Two Helices Against a Ribosome Hibernation Factor: A Design Walkthrough

The target is ribosome hibernation promoting factor from Nitrospirales, possibly a single domain of it. Proteins of this family help bacteria keep idle ribosomes in an inactive state.

Target sequence: MSLMITGRHVEVTPALRRYVETRFKRLERYALRFGDVQVILSVEKYRHVAEVILPLNGVVIQGKTSTTEMYASIDQLFDKIGRQILKRKEKLTSHKVRPVTAVVRERTRKTPAPTVKVETVRVMLHDLSMAQAISRLGHEPQAFVVFKDPVIDRVQVLRRSESGAVQLIDPRPS

The binder is a 68-residue minibinder, and this is where it begins:

Starting design: SEDDQVREQGQRLGEERYFSQNRKMLRRYLRELRRAERRGEDASEVEENIAQLLRMRRRARRLFAENR

The structures and binding effects described here are all computed; none has been measured in an experiment.

The binding site lies mostly on the target's strands: residues 2 to 8, 37 to 40, and parts of the stretch from 51 to 62. Nonpolar side chains such as Met4, Ile40, Ile53, Pro55 and Val60 sit among polar and charged ones, including Asp36, Gln38, Gln62 and the positively charged Arg8. The binder meets this surface with two helices. Each trial starts from the best design so far, and its changes are carried forward only if predicted binding improves.

Trial 1. The change is tyrosine 18 to isoleucine, on helix 1, and predicted binding is strongly reduced. In the starting design, Tyr18 lies against the target's Gln38, Ile53 and Pro55, and its side chain hydrogen-bonds the backbone of Asp36. Its own backbone also bonds to Gln38. The model finds no reliable placement for the variant, so its new contacts can't be read. A likely factor is that isoleucine is nonpolar and cannot replace the side chain's hydrogen bond.

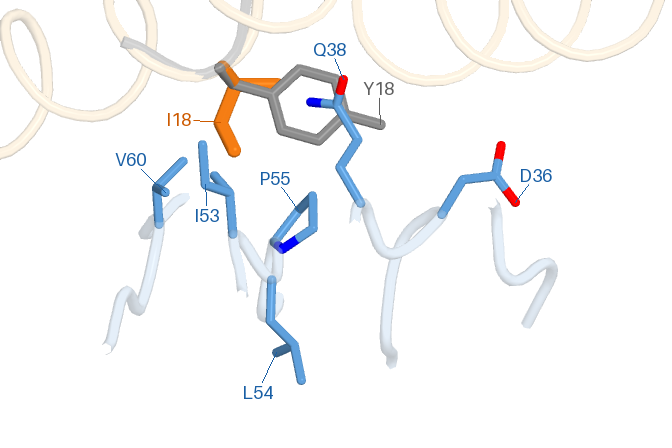
Tyrosine 18 to isoleucine, with the old side chain in gray, the new one in orange and target residues including Asp36, Gln38, Ile53 and Pro55 in blue; the variant is laid onto the earlier design's pose. Each close-up shows one of several predicted models, with close polar atoms joined by dashes; a bond that most other predictions lack is treated as absent in the text.

Trial 2. Here the change is leucine 53 to lysine, on helix 2. The variant is predicted to bind far more weakly, and the starting design remains the best so far. Leu53 rests against the target's Met4, a contact between two nonpolar side chains. Lysine brings a positive charge to that spot, which probably suits Met4 poorly. The variant's position is too uncertain to show what lysine touches instead.

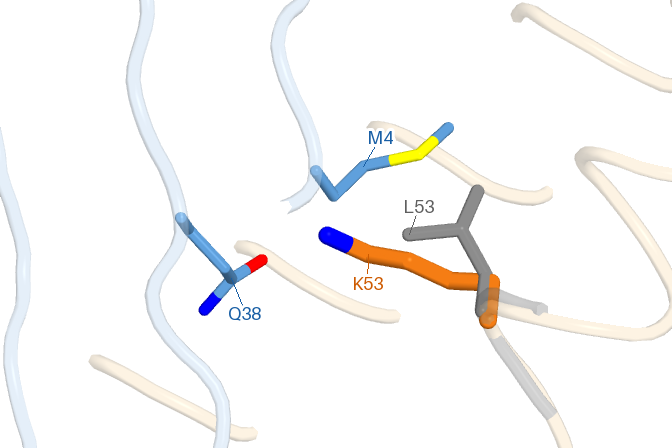
Leucine 53 to lysine near the target's Met4 and Gln38, with the variant laid onto the earlier design's pose.

Trial 3. Asparagine 49 to phenylalanine, also on helix 2, is predicted to be highly deleterious. Asn49 is another neighbor of the target's Met4. Phenylalanine is nonpolar, so polarity alone gives no obvious objection; its much greater size may be the problem. That remains a guess, because the model does not place this variant with confidence.

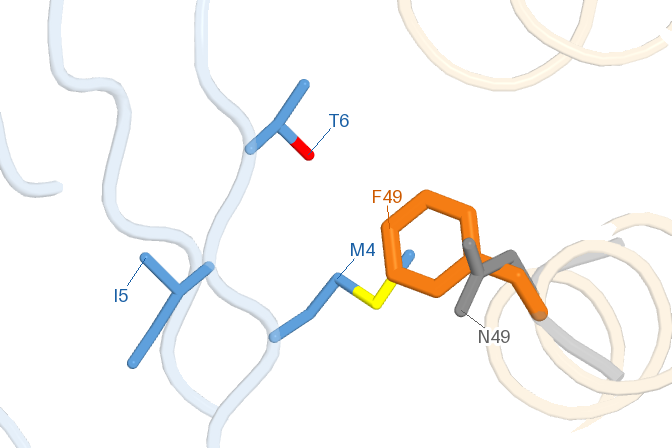
Asparagine 49 to phenylalanine near the target's Met4, Ile5 and Thr6, with the variant laid onto the earlier design's pose.

Trial 4. With methionine 56 to tryptophan, on helix 2, the design underperforms the best so far in silico. Met56 touches the target's Met4, Asp36 and Gln38. Trp56 keeps the first two, loses Gln38, and reaches Ser2 and Leu3. Around it, Arg17 loses a hydrogen bond to Gln62, Gln52 loses one to Ser2, and the backbone of Asn22 loses one to Gln38. Arg17 and Leu63 gain packing on Ile53 and Gly58. The bulkier side chain may cost more in neighboring polar contacts than it adds.

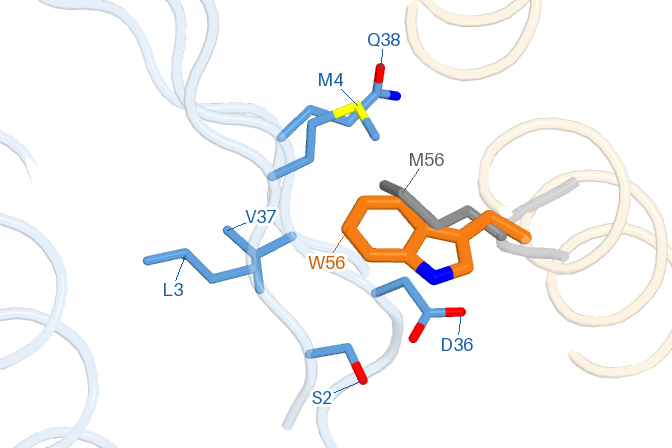
Methionine 56 to tryptophan, shown with target residues including Met4, Asp36 and Gln38.

Trial 5. Arginine 28 to glutamine, on helix 1, is predicted to be beneficial, and the variant becomes the best design so far. Arg28 hydrogen-bonds the backbone of the target's Gly7, but it also sits against Arg8, which carries the same positive charge. Gln28 keeps the bond to Gly7 and is uncharged. Relief of that repulsion is a reasonable explanation for the gain.

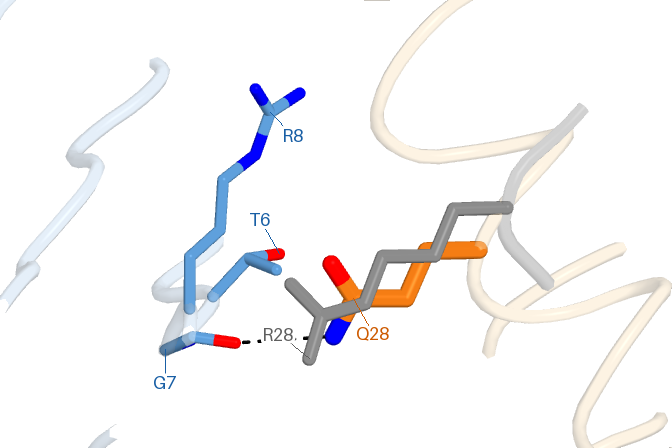
Arginine 28 to glutamine beside the target's Thr6, Gly7 and Arg8.

Trial 6. Two changes on helix 1 come together: glutamine 11 to isoleucine and tyrosine 18 to valine. Predicted binding drops sharply, and neither change is kept. Gln11 packs on the target's Val59, while Tyr18 still holds its hydrogen bonds to Asp36 and Gln38 and its packing on Ile53 and Pro55. Valine, like isoleucine, cannot supply the tyrosine side chain's hydrogen bond, which may contribute. The pair doesn't show how much either change matters, and the variant has no trustworthy placement.

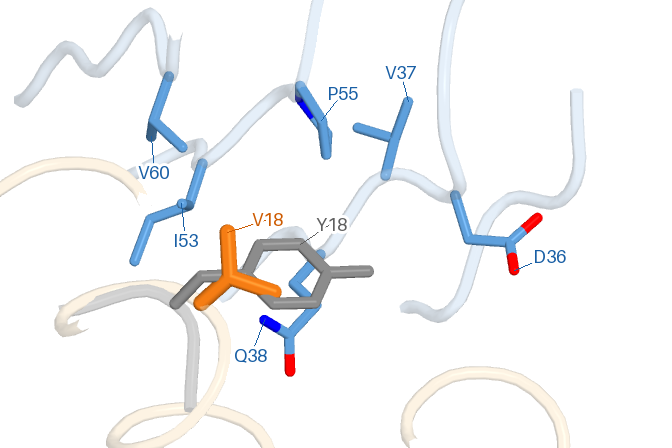
Tyrosine 18 to valine near target residues including Asp36, Gln38, Ile53 and Pro55, with the variant laid onto the earlier design's pose.

Trial 7. This trial joins methionine 25 to asparagine, on helix 1, with leucine 53 to lysine, on helix 2. The double variant is predicted to bind much more weakly than the best design so far. Met25 packs on the target's Thr6 and Gln38, and Leu53 on Met4. Lysine 53 was also strongly unfavorable when tried alone, so it may account for much of the loss. The share owed to asparagine 25 can't be separated, and the model offers no dependable view of the new contacts.

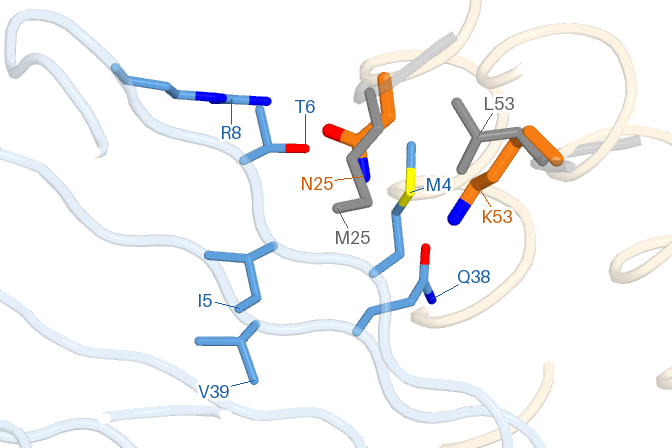
Methionine 25 to asparagine and leucine 53 to lysine, near target residues including Met4, Thr6 and Gln38, with the variant laid onto the earlier design's pose.

Trial 8. Glutamine 11 to asparagine and methionine 56 to arginine are made together, and the combination is predicted to diminish binding severely. Gln11 packs on the target's Val59; Met56 touches Met4, Asp36 and Gln38. Arginine's charge might be a poor match for Met4, although Asp36 nearby could in principle welcome it. With two changes and no settled pose, the cause stays open.

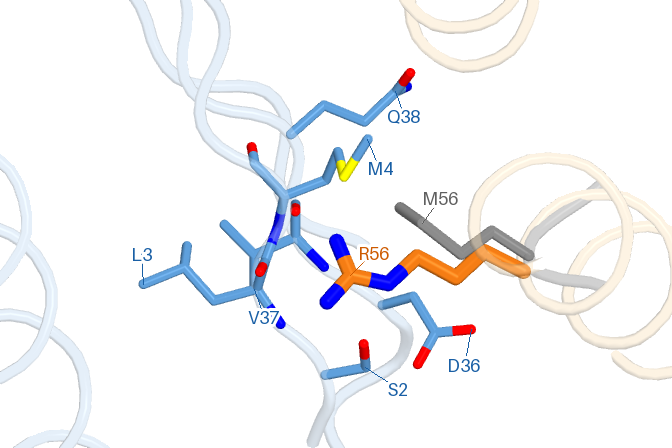
Methionine 56 to arginine near target residues including Met4, Asp36 and Gln38, with the variant laid onto the earlier design's pose.

Trial 9. Glycine 14 to aspartate, on helix 1, leaves predicted binding strongly reduced. Gly14 has no side chain beyond a hydrogen and makes only slight contact with the target's Val60. Asp14 does pack on Val60, yet Gln11 loses its packing on Val59. Placing a negative charge against nonpolar valine is a plausible reason for the loss: more contact is not necessarily better contact.

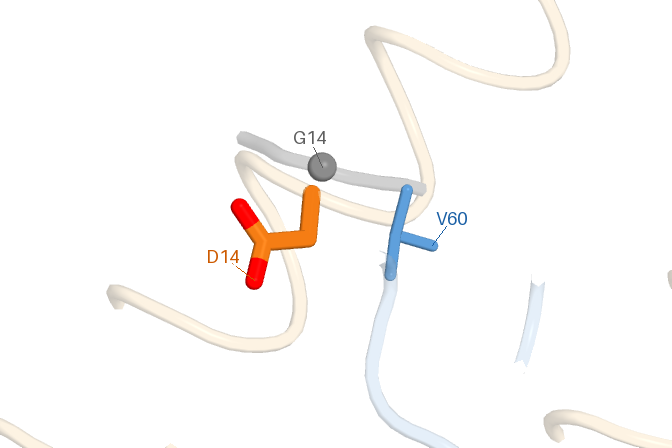
Glycine 14 to aspartate beside the target's Val60.

Trial 10. Lysine 24 to tryptophan, on helix 1, outperforms the best design so far in silico and takes its place. Lys24 makes little contact with the target beyond a brush with Arg8, which shares its positive charge. Trp24 packs on Thr6, Arg8 and Ile40. The side chains of Gln21 and Asn22 gain hydrogen bonds to Gln38, though Asn22's backbone bond there is lost. Gln11 trades its packing on Val59 for a bond to the backbone of Gly58, and Gln28 loses its bond to Gly7. The broad, uncharged aromatic surface probably outweighs those losses.

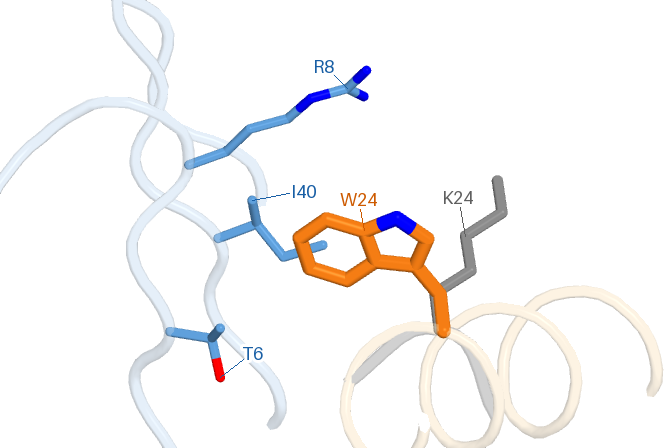
Lysine 24 to tryptophan beside the target's Thr6, Arg8 and Ile40.

Trial 11. For arginine 61 to leucine, on helix 2, predicted binding is essentially unchanged, so the best design so far stands. Neither side chain makes a lasting contact with the target. Gln11 loses its bond to the backbone of Gly58, with no clear effect on the result. Position 61 appears to lie outside the working interface.

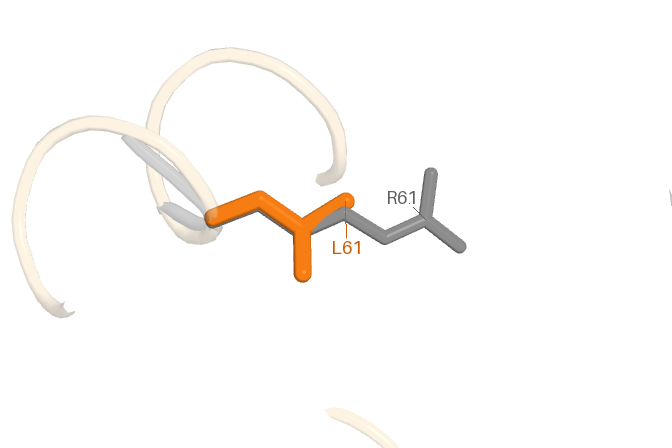
Arginine 61 to leucine, with no target residue close enough to be drawn and the old binder laid onto the new pose.

Trial 12. Glycine 14 to leucine and glutamine 28 to histidine, both on helix 1, are tried together. Predicted binding is improved, and both changes carry forward. Leu14 packs on the target's Val60, which Gly14 scarcely met, and His28 packs on Thr6, where Gln28 had no stable contact. Gln11 regains packing on Val59 but loses its bond to Gly58, and Leu63 and Phe64 lose contact with Gly58. Leucine beside valine is a sound nonpolar match, but the trial cannot say which change brings the benefit.

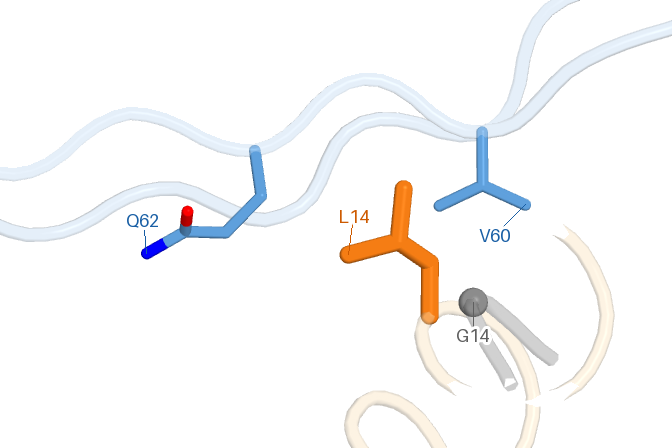
Glycine 14 to leucine near the target's Val60 and Gln62.

Trial 13. Leucine 53 to phenylalanine, on helix 2, is predicted to be strongly deleterious. Leu53 packs on the target's Met4; Phe53, though also nonpolar, makes no steady contact at all. Tyr29 loses its packing on Thr6 as well, while Leu63 gains some on Gly58. Phenylalanine's larger size may prevent it from fitting where leucine does.

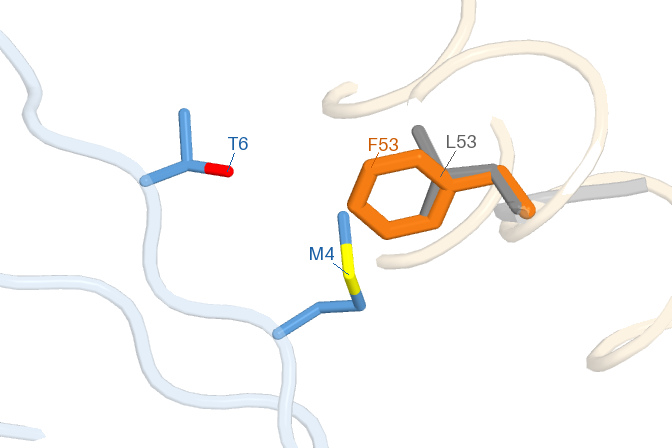
Leucine 53 to phenylalanine near the target's Met4 and Thr6.

Trial 14. When arginine 17 becomes valine, on helix 1, the design is predicted to bind more weakly, and the change is dropped. Both side chains pack on the target's Ile53, and no other contact is seen to shift. The contacts therefore don't explain the result.

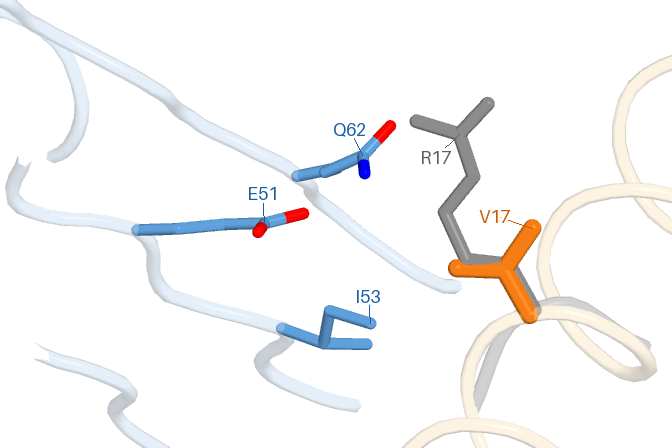
Arginine 17 to valine near the target's Glu51, Ile53 and Gln62.

Trial 15. Phenylalanine 64 to lysine, on helix 2, reduces predicted binding. Phe64 packs on the target's Pro55 and Val60, and Lys64 holds neither contact. Asn67 also loses its packing on Gly58, while Leu14 gains some on Gln62. Swapping a nonpolar aromatic for a charged side chain likely gives up a good match to this nonpolar patch.

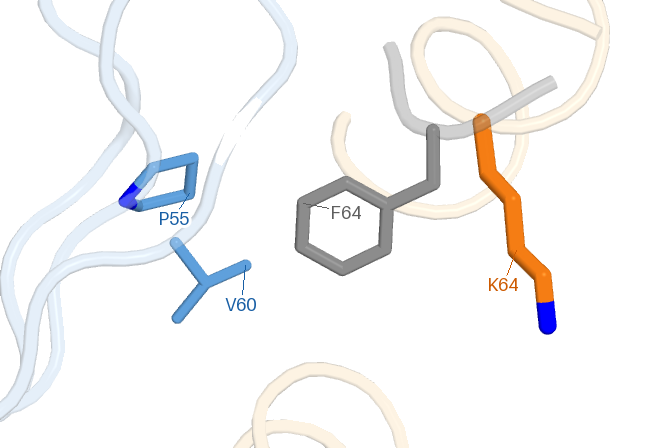
Phenylalanine 64 to lysine near the target's Pro55 and Val60.

The overall best is therefore the design from trial 12, which differs from the starting design by leucine 14, tryptophan 24 and histidine 28. It is predicted to bind far more tightly than the starting design, and its modelled interface is confident.

Final design: SEDDQVREQGQRLLEERYFSQNRWMLRHYLRELRRAERRGEDASEVEENIAQLLRMRRRARRLFAENR

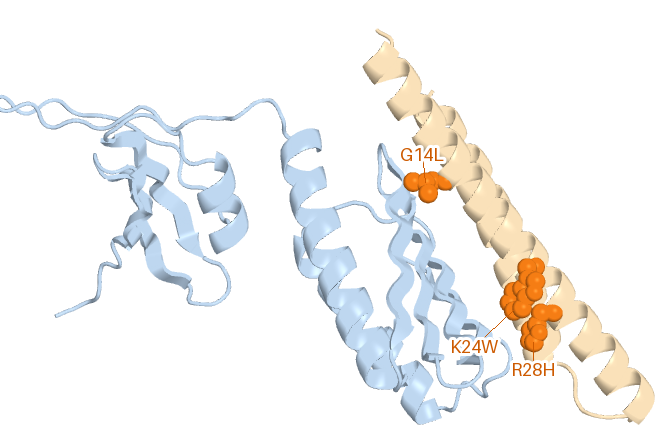
The whole final complex, with the target in pale blue, the binder in pale orange and the side chains that differ from the starting design as orange spheres.

What this target wants from a binder

The predictions favor a tyrosine at binder position 18, able to pack on Ile53 and Pro55 while bonding to the backbone of Asp36. Isoleucine fails there alone, and valine fails in a pair. Leucine at 53 looks equally important: lysine and phenylalanine both do badly against Met4, so that spot seems to need a nonpolar side chain of modest size. Asparagine 49 is best left alone, at least in preference to phenylalanine. Methionine at 56 beats tryptophan, while arginine was tested only alongside another change.

Near Arg8, the predictions favor avoiding positive charge. Tryptophan suits position 24, and glutamine improves on arginine at 28; histidine at 28 is supported only in combination with leucine 14. Beside Val60, aspartate at 14 is a poor choice and leucine a promising one, with the same caveat about the pair. Phenylalanine 64 should stay nonpolar rather than become lysine. Arginine 17 is worth keeping over valine, for reasons the contacts leave unclear, whereas position 61 seems free to vary.

Some contacts were never put to the test, among them the salt bridge from the binder's Arg59 to Asp36 and the hydrogen bond from Gln52 to Ser2. They look sensible in the final model, but how much they matter is still an open question.